Designing an antibody against a DUF7660 domain-containing protein

A phenylalanine on a helix, just beyond two acidic residues, is the landmark of this site. The target is a DUF7660 domain-containing protein from Gammaproteobacteria, possibly just one domain of it, and the binder is an antibody Fv. All structures and binding effects here are computed predictions, not laboratory measurements.

Target: MERDVIRREVKSKDDFICFLTALMSDLQAHPDSWKNTDLTSFLRAMSSWVEDMGSFYLDESGNQKDITWQVFADMLSIARVYE

Starting design: VH: EVQLQQSGAELVKPGASVKLSCTASGFTLTNYNIHWVKQRPEQGLEWIGRINSSTLRTKYDPKFQGKATITADTSSNTAYLQLSSLTSEDTAVYYCARAYPFDYWGQGTTLTVSS VL: DIVLTQSQKFMSTSVGDRVSVTCKASQNVMGFLAWYQQKPGQSPKALIYSASTRFSGVPDRFTGSGSGTDFTLTISNVQSEDLAEYFCQQSYGFPTTFGGGTKLEIK

Backbone model:
Amino acid sequence: MERDVIRREVKSKDDFICFLTALMSDLQAHPDSWKNTDLTSFLRAMSSWVEDMGSFYLDESGNQKDITWQVFADMLSIARVYE
Amino acid sequence: EVQLQQSGAELVKPGASVKLSCTASGFTLTNYNIHWVKQRPEQGLEWIGRINSSTLRTKYDPKFQGKATITADTSSNTAYLQLSSLTSEDTAVYYCARAYPFDYWGQGTTLTVSS
Amino acid sequence: DIVLTQSQKFMSTSVGDRVSVTCKASQNVMGFLAWYQQKPGQSPKALIYSASTRFSGVPDRFTGSGSGTDFTLTISNVQSEDLAEYFCQQSYGFPTTFGGGTKLEIK
């Protein structure tokens, strides 16, 4: 069974609130699927992923694209497992 | 025009080291991570690692830790991949690529490790 | 490491056909999947990122779909220039990894 209760499409504030609720529930139900279960390792994983993939969020001129609700949710999803 | 120009083919003996180069034109190296990818016909594409060209921090697939060293020289807009203690398993085409997703790739450098 | 499996190493098709290249991840990668095209003797070229978004300049006959573990690159109205090897790549887990590739032959 997929543990894909976390919403993939996050386009609004309400979507993001639901996403966070699902993310918290996933930690409670499936802690073994998370590599980063403490705040420090979670934040370190976010920082590492943004460094590795941050240029993906640049426009053609090298300027930062807007951070959308989807980008924010993606960072949180990846922080569960990224190194 | 964005371009990544790689150094020419190398024929080297086992046990030696080699340093491959990747020179950027049409963009400033410091605005992007530069990645290195190994390609062998039957093993496909393998990510080696990347350098953050502004901080010079590197990150490697554990399989290449100790084998590969990635550096950059921002004054020449060039990234480098050094491979040490070469064996026949290092025979491959090596690509540099910009960013993720890899929107621009160099033309590749063929490395042959042969006695 | 997250393993990406492209179960068909070789596919044959005809101009005008529709073909689908599959990629299966060993664990959920959400939508963090890209597709690349590598024509013979050339370096890879980016086609799709975020599972379904085409890069600028990529023909709309290339369509990416899927999420989680099962992904598909669909080529509609296949053209002779689509002779290439196609690779998927995930960027959800560290390290980023590639599928084994699917060689598309045009009859």
């Amino acid at each position: 069974m997929e543990r894909d209760v976390i919403r993939r499409e996050v386009k609004s504030k309400d979507d993001f609130i639901c996403f966070l609720t699902a993310l918290m529930s996933d930690l409670q139900a499936h802690p073994d699927s998370w590599k980063n279960t403490d705040l420090t390792s979670f934040l370190r994983a976010m920082s590492s992923w943004v460094e590795d993939m941050g240029s993906f969020y640049l426009d053609e001129s090298g300027n930062q694209k807007d951070i959308t609700w989807q980008v924010f949710a993606d960072m949180l999803s990846i922080a569960r497992v990224y190194e | 025009e964005v371009q990544l120009q790689q150094s020419g083919a190398e024929l080297v003996k086992p046990g030696a080291s080699v340093k491959l180069s990747c020179t950027a034109s049409g963009f400033t190296l410091t605005n992007y991570n530069i990645h290195w990818v190994k390609q062998r016909p039957e093993q496909g594409l393998e990510w080696i690692g990347r350098i953050n060209s502004s901080t010079l921090r590197t990150k490697y697939d554990p399989k290449f830790q100790g084998k590969a060293t990635i550096t950059a020289d921002t004054s020449s807009n060039t990234a480098y991949l050094q491979l040490s203690s070469l064996t026949s398993e290092d025979t491959a085409v090596y690509y540099c690529a910009r960013a993720y997703p890899f929107d621009y790739w160099g033309q590749g450098t063929t490395l042959t490790v042969s006695s | 490491d997250i393993v990406l499996t492209q179960s068909q190493k070789f596919m044959s098709t005809s101009v005008g056909d529709r073909v689908s290249v599959t990629c299966k991840a060993s664990q959920n990668v959400m939508g963090f999947l890209a597709w690349y095209q590598q024509k013979p003797g050339q370096s890879p070229k980016a086609l799709i990122y975020s599972a379904s978004t085409r890069f600028s300049g990529v023909p709309d006959r290339f369509t990416g779909s899927g999420s989680g573990t099962d992904f598909t690159l669909t080529i509609s109205n296949v053209q002779s220039e689509d002779l290439a090897e196609y690779f998927c790549q995930q960027s959800y887990g560290f390290p980023t990894t590639f599928g084994g590739g699917t060689k598309l032959e045009i009859k």

H: and L: mark the binder's heavy and light chains, numbered sequentially rather than by an antibody scheme. Residues without a prefix, such as that phenylalanine, F56, belong to the target. Each mutant is made from and compared with the working design, the best so far.

1. In the starting design, H:R50 (CDR-H2) forms salt bridges with E51 and D52, and L:F32 (CDR-L1) packs against W49, D74 and I78. Does H:R50E/L:F32Y impair binding? Result: No, predicted binding is about the same, and the working design stands. L:Y32 leaves I78 but reaches M53 and F56 and hydrogen-bonds to D74, while H:E50 puts a like charge near D52. Gains and losses may cancel.

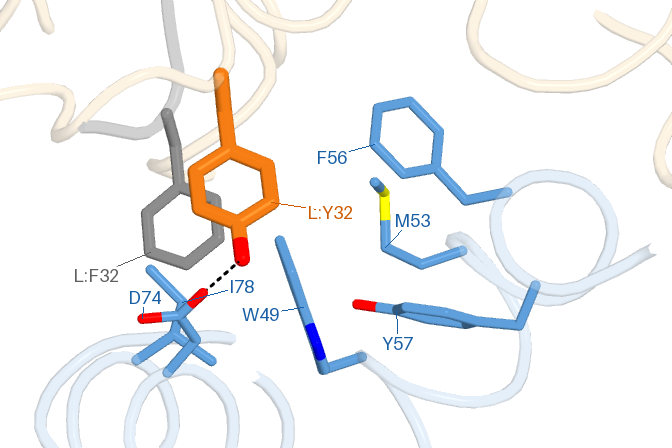
L:F32Y among W49, M53, F56, D74 and I78, with the old side chain gray, the new one orange and target residues blue. Throughout, dashed lines are the polar contacts of just the one model drawn; the text goes by what most predictions agree on, which may be fewer bonds.

2. H:Y32 (CDR-H1) has no steady contact, and H:P101 (CDR-H3) rests on F56. Should we worry about H:Y32F/H:P101Y? Result: No, it should enhance binding, and it becomes the working design. H:F32 meets S55, and H:Y101 covers both M53 and F56. An aromatic ring plausibly buries this hydrophobic patch better than proline, though either mutation may contribute.

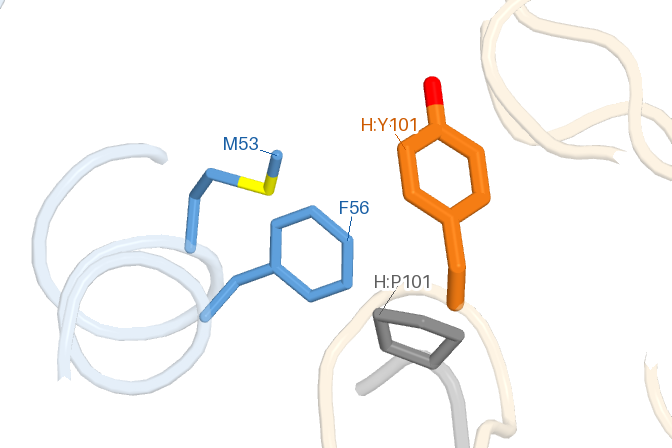
H:P101Y beside M53 and F56.

3. H:N31 (CDR-H1) touches L58, while L:Y92 (CDR-L3) lies against I78 and V81 and hydrogen-bonds to R80. Would H:N31K/L:Y92F bind better or worse? Result: Neither; it is predicted to bind about as well and is not kept. H:K31 touches G62, and L:F92 keeps the packing without the hydrogen bond, suggesting that the ring matters more than its hydroxyl.

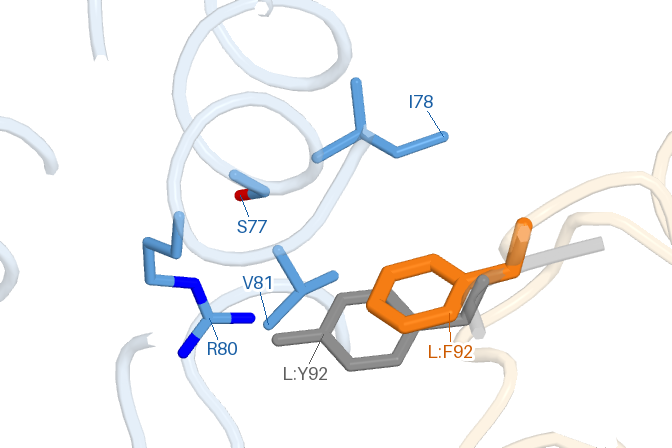
L:Y92F near S77, I78, R80 and V81.

4. In CDR-L3, L:S91 now only grazes I78, and L:F94 leans on E83. Does L:S91A/L:F94R impair binding? Result: No, it improves predicted binding, and both mutations are carried forward. L:A91 makes only light contact with M53 and I78. L:R94 takes over from H:K59 a hydrogen bond to S48 and a salt bridge with D52. A positive charge probably suits this acidic spot, although the alanine may also help.

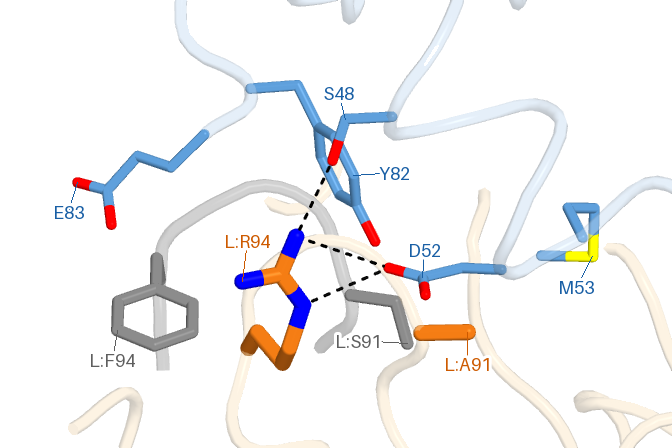
L:F94R and L:S91A with S48, D52, M53, Y82 and E83.

5. In CDR-H3, H:A99 touches F56, and H:Y101 covers M53 and F56. Is H:A99I/H:Y101W cause for concern? Result: Yes, binding is predicted to worsen, so the mutant is dropped. Both new side chains keep those partners, and H:I99 adds S55, but the H:N33 backbone loses its hydrogen bond to S55. The extra bulk may shift the loops against the helix.

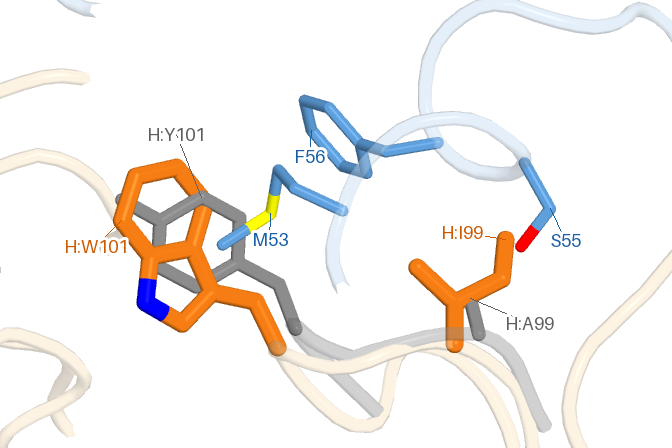
H:Y101W and H:A99I beside M53, S55 and F56.

6. H:F32 now packs against S55, L58 and E60, while L:A91 brushes M53 and I78. Would H:F32Y/L:A91S, restoring two starting residues, bind better or worse? Result: Worse, by prediction, and it is set aside. H:Y32 keeps only S55, and L:S91 skims I78 and Y82. Each mutation adds a hydroxyl near hydrophobic groups, where it may be poorly accommodated.

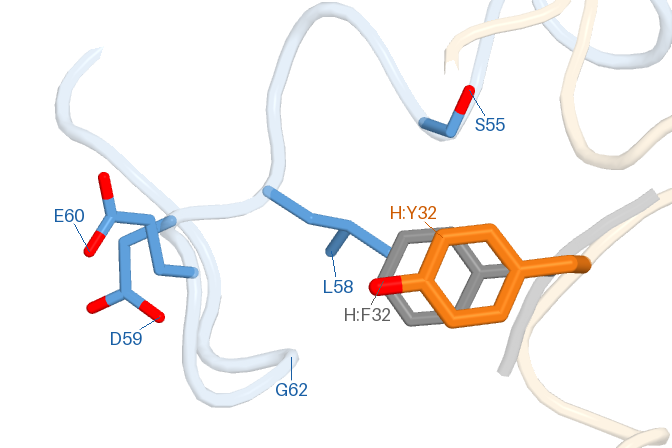
H:F32Y with S55, L58, D59, E60 and G62.

7. L:F55 (CDR-L2) sits against F56, and L:G93 (CDR-L3) has no steady partner. Does L:F55M/L:G93S impair binding? Result: No, predicted binding improves, and this becomes the working design. L:M55 stays on F56, L:S93 grazes Y82, and neighbouring L:R94 gains a hydrogen bond to Y82. Flexible methionine may fit better, or serine may steady the loop; the contacts do not settle which.

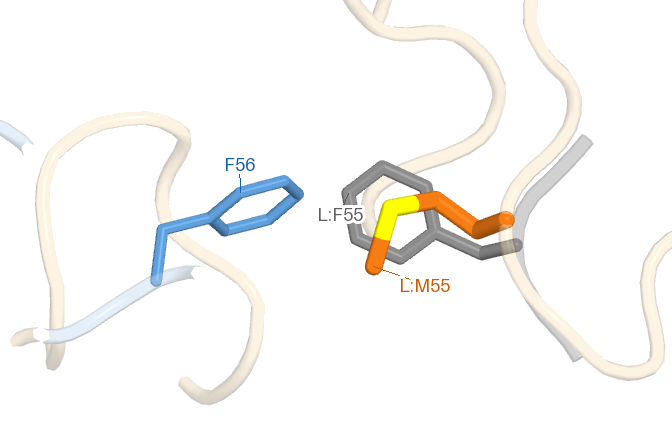
L:F55M beside F56.

8. In CDR-L1, L:G31 brushes R7, and L:F32 nestles against W49, D74 and I78. Should we worry about L:G31S/L:F32W? Result: Yes, binding is predicted to be much worse, and the mutant is discarded. L:S31 has no steady contact, while L:W32 keeps the old partners and adds M53. The contacts do not explain the drop, though tryptophan may be too large here.

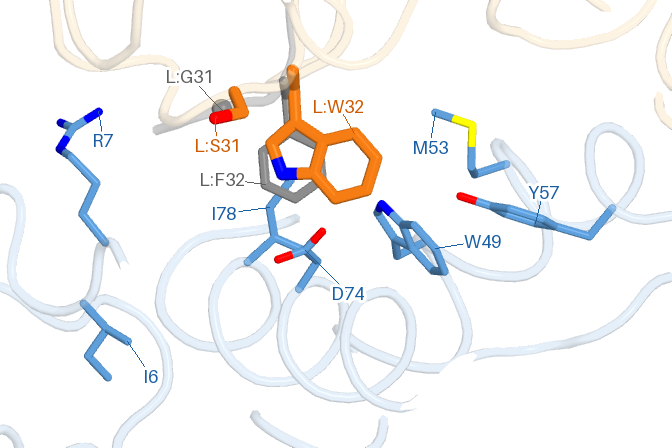
L:F32W and L:G31S near R7, W49, M53, D74 and I78.

9. H:Y104 (CDR-H3) only skims E60, and L:F32 retains its contacts with W49, D74 and I78. Would H:Y104W/L:F32Y bind better or worse? Result: Far worse in the prediction, so the working design stands. H:W104 still only skims E60, L:Y32 loses I78, and the hydrogen bond from L:R94 to Y82 disappears. Unlike in mutant 1, the tyrosine makes no hydrogen bond to D74, which may leave its hydroxyl uncompensated. The tryptophan could also be responsible.

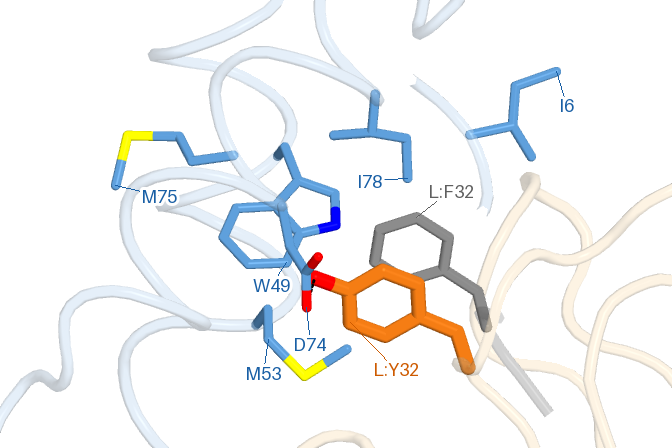
L:F32Y among W49, M53, D74 and I78.

10. H:A99 touches F56, while L:R94 forms a salt bridge with D52 and hydrogen bonds to Y82 and the E83 backbone. Does H:A99D/L:R94F impair binding? Result: Yes, predicted binding is severely impaired, and neither mutation is kept. H:D99 trades F56 for a hydrogen bond to S55, and L:F94 merely grazes Y82. Although H:K59 returns to D52, losing the arginine's bonds and adding a negative charge near an acidic surface could both be costly.

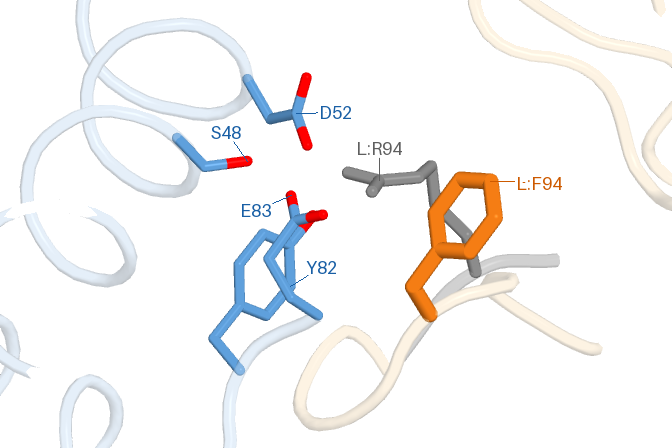
L:R94F with S48, D52, Y82 and E83.

11. H:F27 (CDR-H1) lightly touches E60, and the framework residue L:Y49 packs against F56. Is H:F27M/L:Y49W cause for concern? Result: Yes, binding is expected to weaken, so it is dropped. H:M27 has no steady contact. L:W49 reaches Y57 as well as F56, but hydrogen bonds from H:N33 to S55 and from L:R94 to Y82 vanish, perhaps because the binder sits slightly differently.

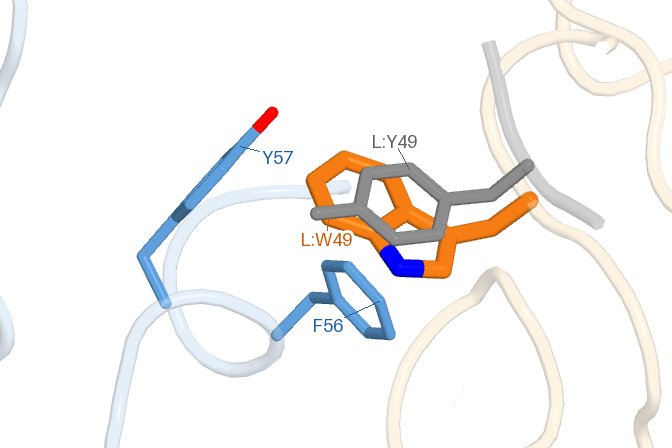
L:Y49W beside F56 and Y57.

12. H:F32 rests on S55 and L58, and H:R50 pairs with D52. Would H:F32W/H:R50F bind better or worse? Result: Worse, according to the prediction, and it is not kept. H:W32 adds G62, H:F50 meets D52 without a compensating charge, and H:N52 loses its hydrogen bond to E51. Since mutant 1 tolerates losing H:R50, the lost salt bridge may matter less than the fit of two bulky rings.

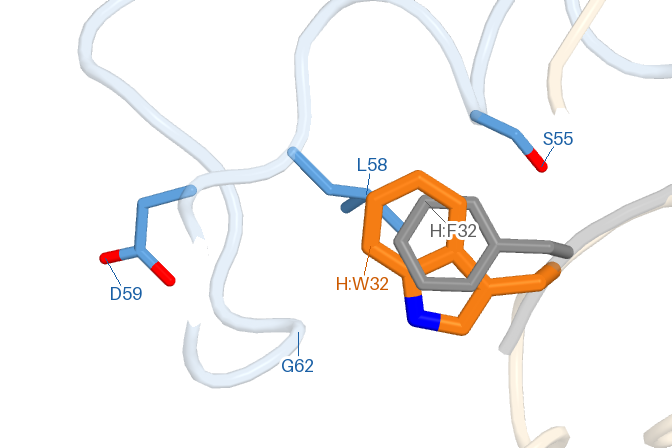
H:F32W with S55, L58, D59 and G62.

13. H:G26 (CDR-H1) and L:G31 lie at the rim, brushing E60 and R7 respectively. Does H:G26S/L:G31S impair binding? Result: No, predicted binding is left intact, and the working design stands. H:S26 still brushes E60, L:S31 has no steady partner, and L:S67 gains a hydrogen bond to R7. The apparent tolerance of L:G31S points to L:F32W as the likelier problem in mutant 8.

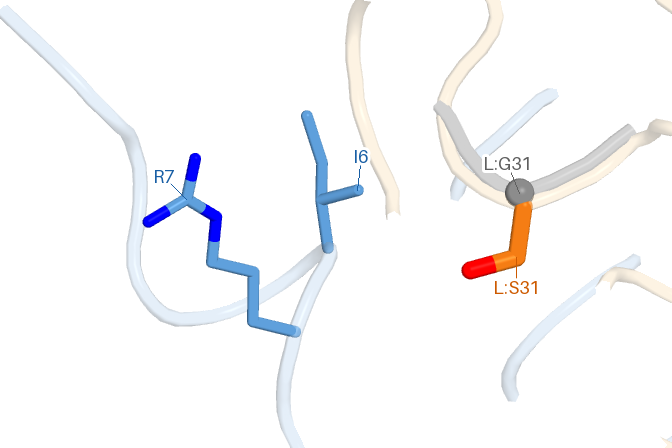
L:G31S near I6 and R7.

14. H:Y101 spans M53 and F56, and L:Y92 lies against I78 and V81. Should we worry about H:Y101P/L:Y92F? Result: Yes, binding is predicted to fall sharply, and the mutant is discarded. L:F92 keeps both partners, but H:P101 loses M53, and H:F32 leaves S55. Because mutant 3 tolerates L:Y92F, the missing ring at H:101 is the likelier cause.

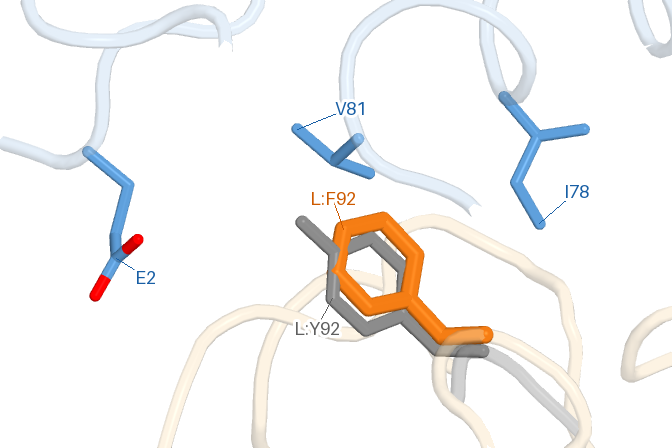
L:Y92F near E2, I78 and V81.

15. H:Y101 covers M53 and F56, while L:R94 engages D52, Y82 and E83. Would H:Y101P/L:R94F bind better or worse? Result: Much worse, by prediction, so the working design stays. H:P101 retains only F56, and L:F94 packs against Y82 with no polar bonds. H:K59 again pairs with D52, which apparently cannot make up for the combined losses.

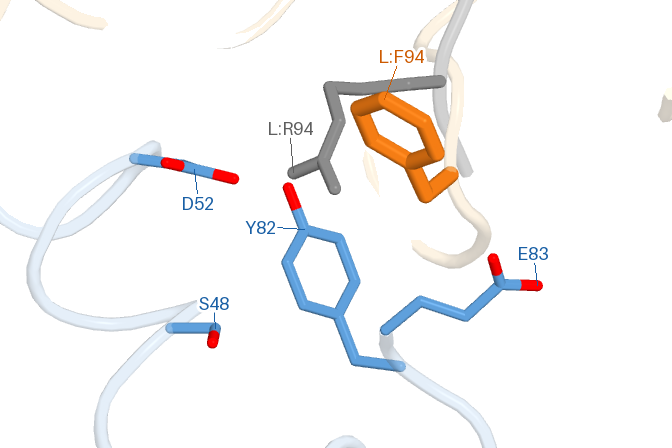
L:R94F with S48, D52, Y82 and E83.

16. L:M55 packs against F56, and L:A91 brushes M53 and I78. Does L:M55N/L:A91V impair binding? Result: No, predicted binding is about the same, and the mutant is not adopted. L:N55 loses steady contact with the target, while L:V91 packs more closely against M53. One hydrophobic contact may replace the other, or neither may matter much.

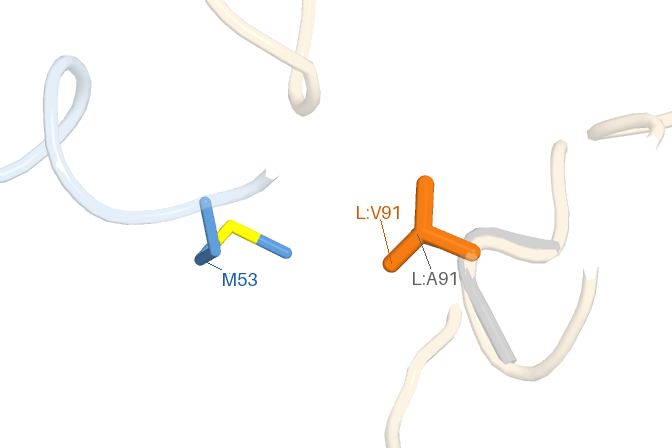
L:A91V beside M53.

The best design overall is mutant 7, carrying H:Y32F/H:P101Y/L:F55M/L:S91A/L:G93S/L:F94R. It is predicted to bind far better than the starting design, and its interface is modelled with confidence.

Final design: VH: EVQLQQSGAELVKPGASVKLSCTASGFTLTNFNIHWVKQRPEQGLEWIGRINSSTLRTKYDPKFQGKATITADTSSNTAYLQLSSLTSEDTAVYYCARAYYFDYWGQGTTLTVSS VL: DIVLTQSQKFMSTSVGDRVSVTCKASQNVMGFLAWYQQKPGQSPKALIYSASTRMSGVPDRFTGSGSGTDFTLTISNVQSEDLAEYFCQQAYSRPTTFGGGTKLEIK

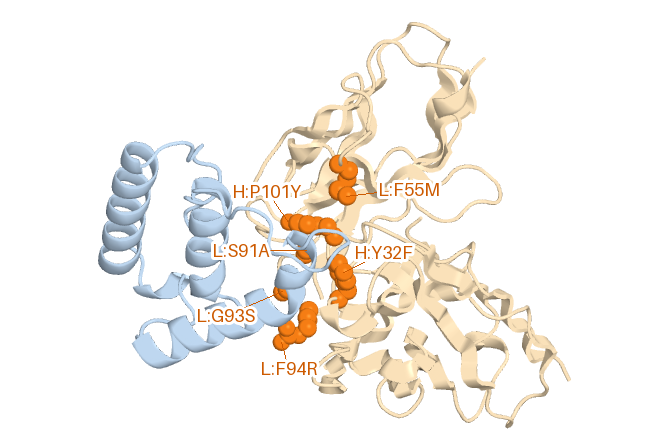
The final complex, with the target pale blue, the binder pale orange and side chains that differ from the start as orange spheres.

What does this target want? With mutations tested only in pairs, individual preferences remain inferences. The predictions favor close packing over M53 and F56, with tyrosine at H:101, small alanine at H:99, and L:Y49 and L:M55 alongside. They favor phenylalanine both at H:32, against S55 and L58, and at L:32, against W49, D74 and I78. A ring at L:92, either tyrosine or phenylalanine, covers I78 and V81.

The predictions also favor meeting the acidic residues with positive charges and hydrogen bonds. The best supported is L:R94, which reaches D52, Y82 and the E83 backbone. H:R50 pairs with D52, H:R57 and H:N52 engage E51, H:R98 pairs with E60, and H:N33 hydrogen-bonds along the helix.

The predictions argue against proline at H:101, phenylalanine at L:94, and a bulkier or acidic residue at H:99. They also discourage simply enlarging rings: every mutant that introduces tryptophan is predicted to bind worse, even when it touches more of the target.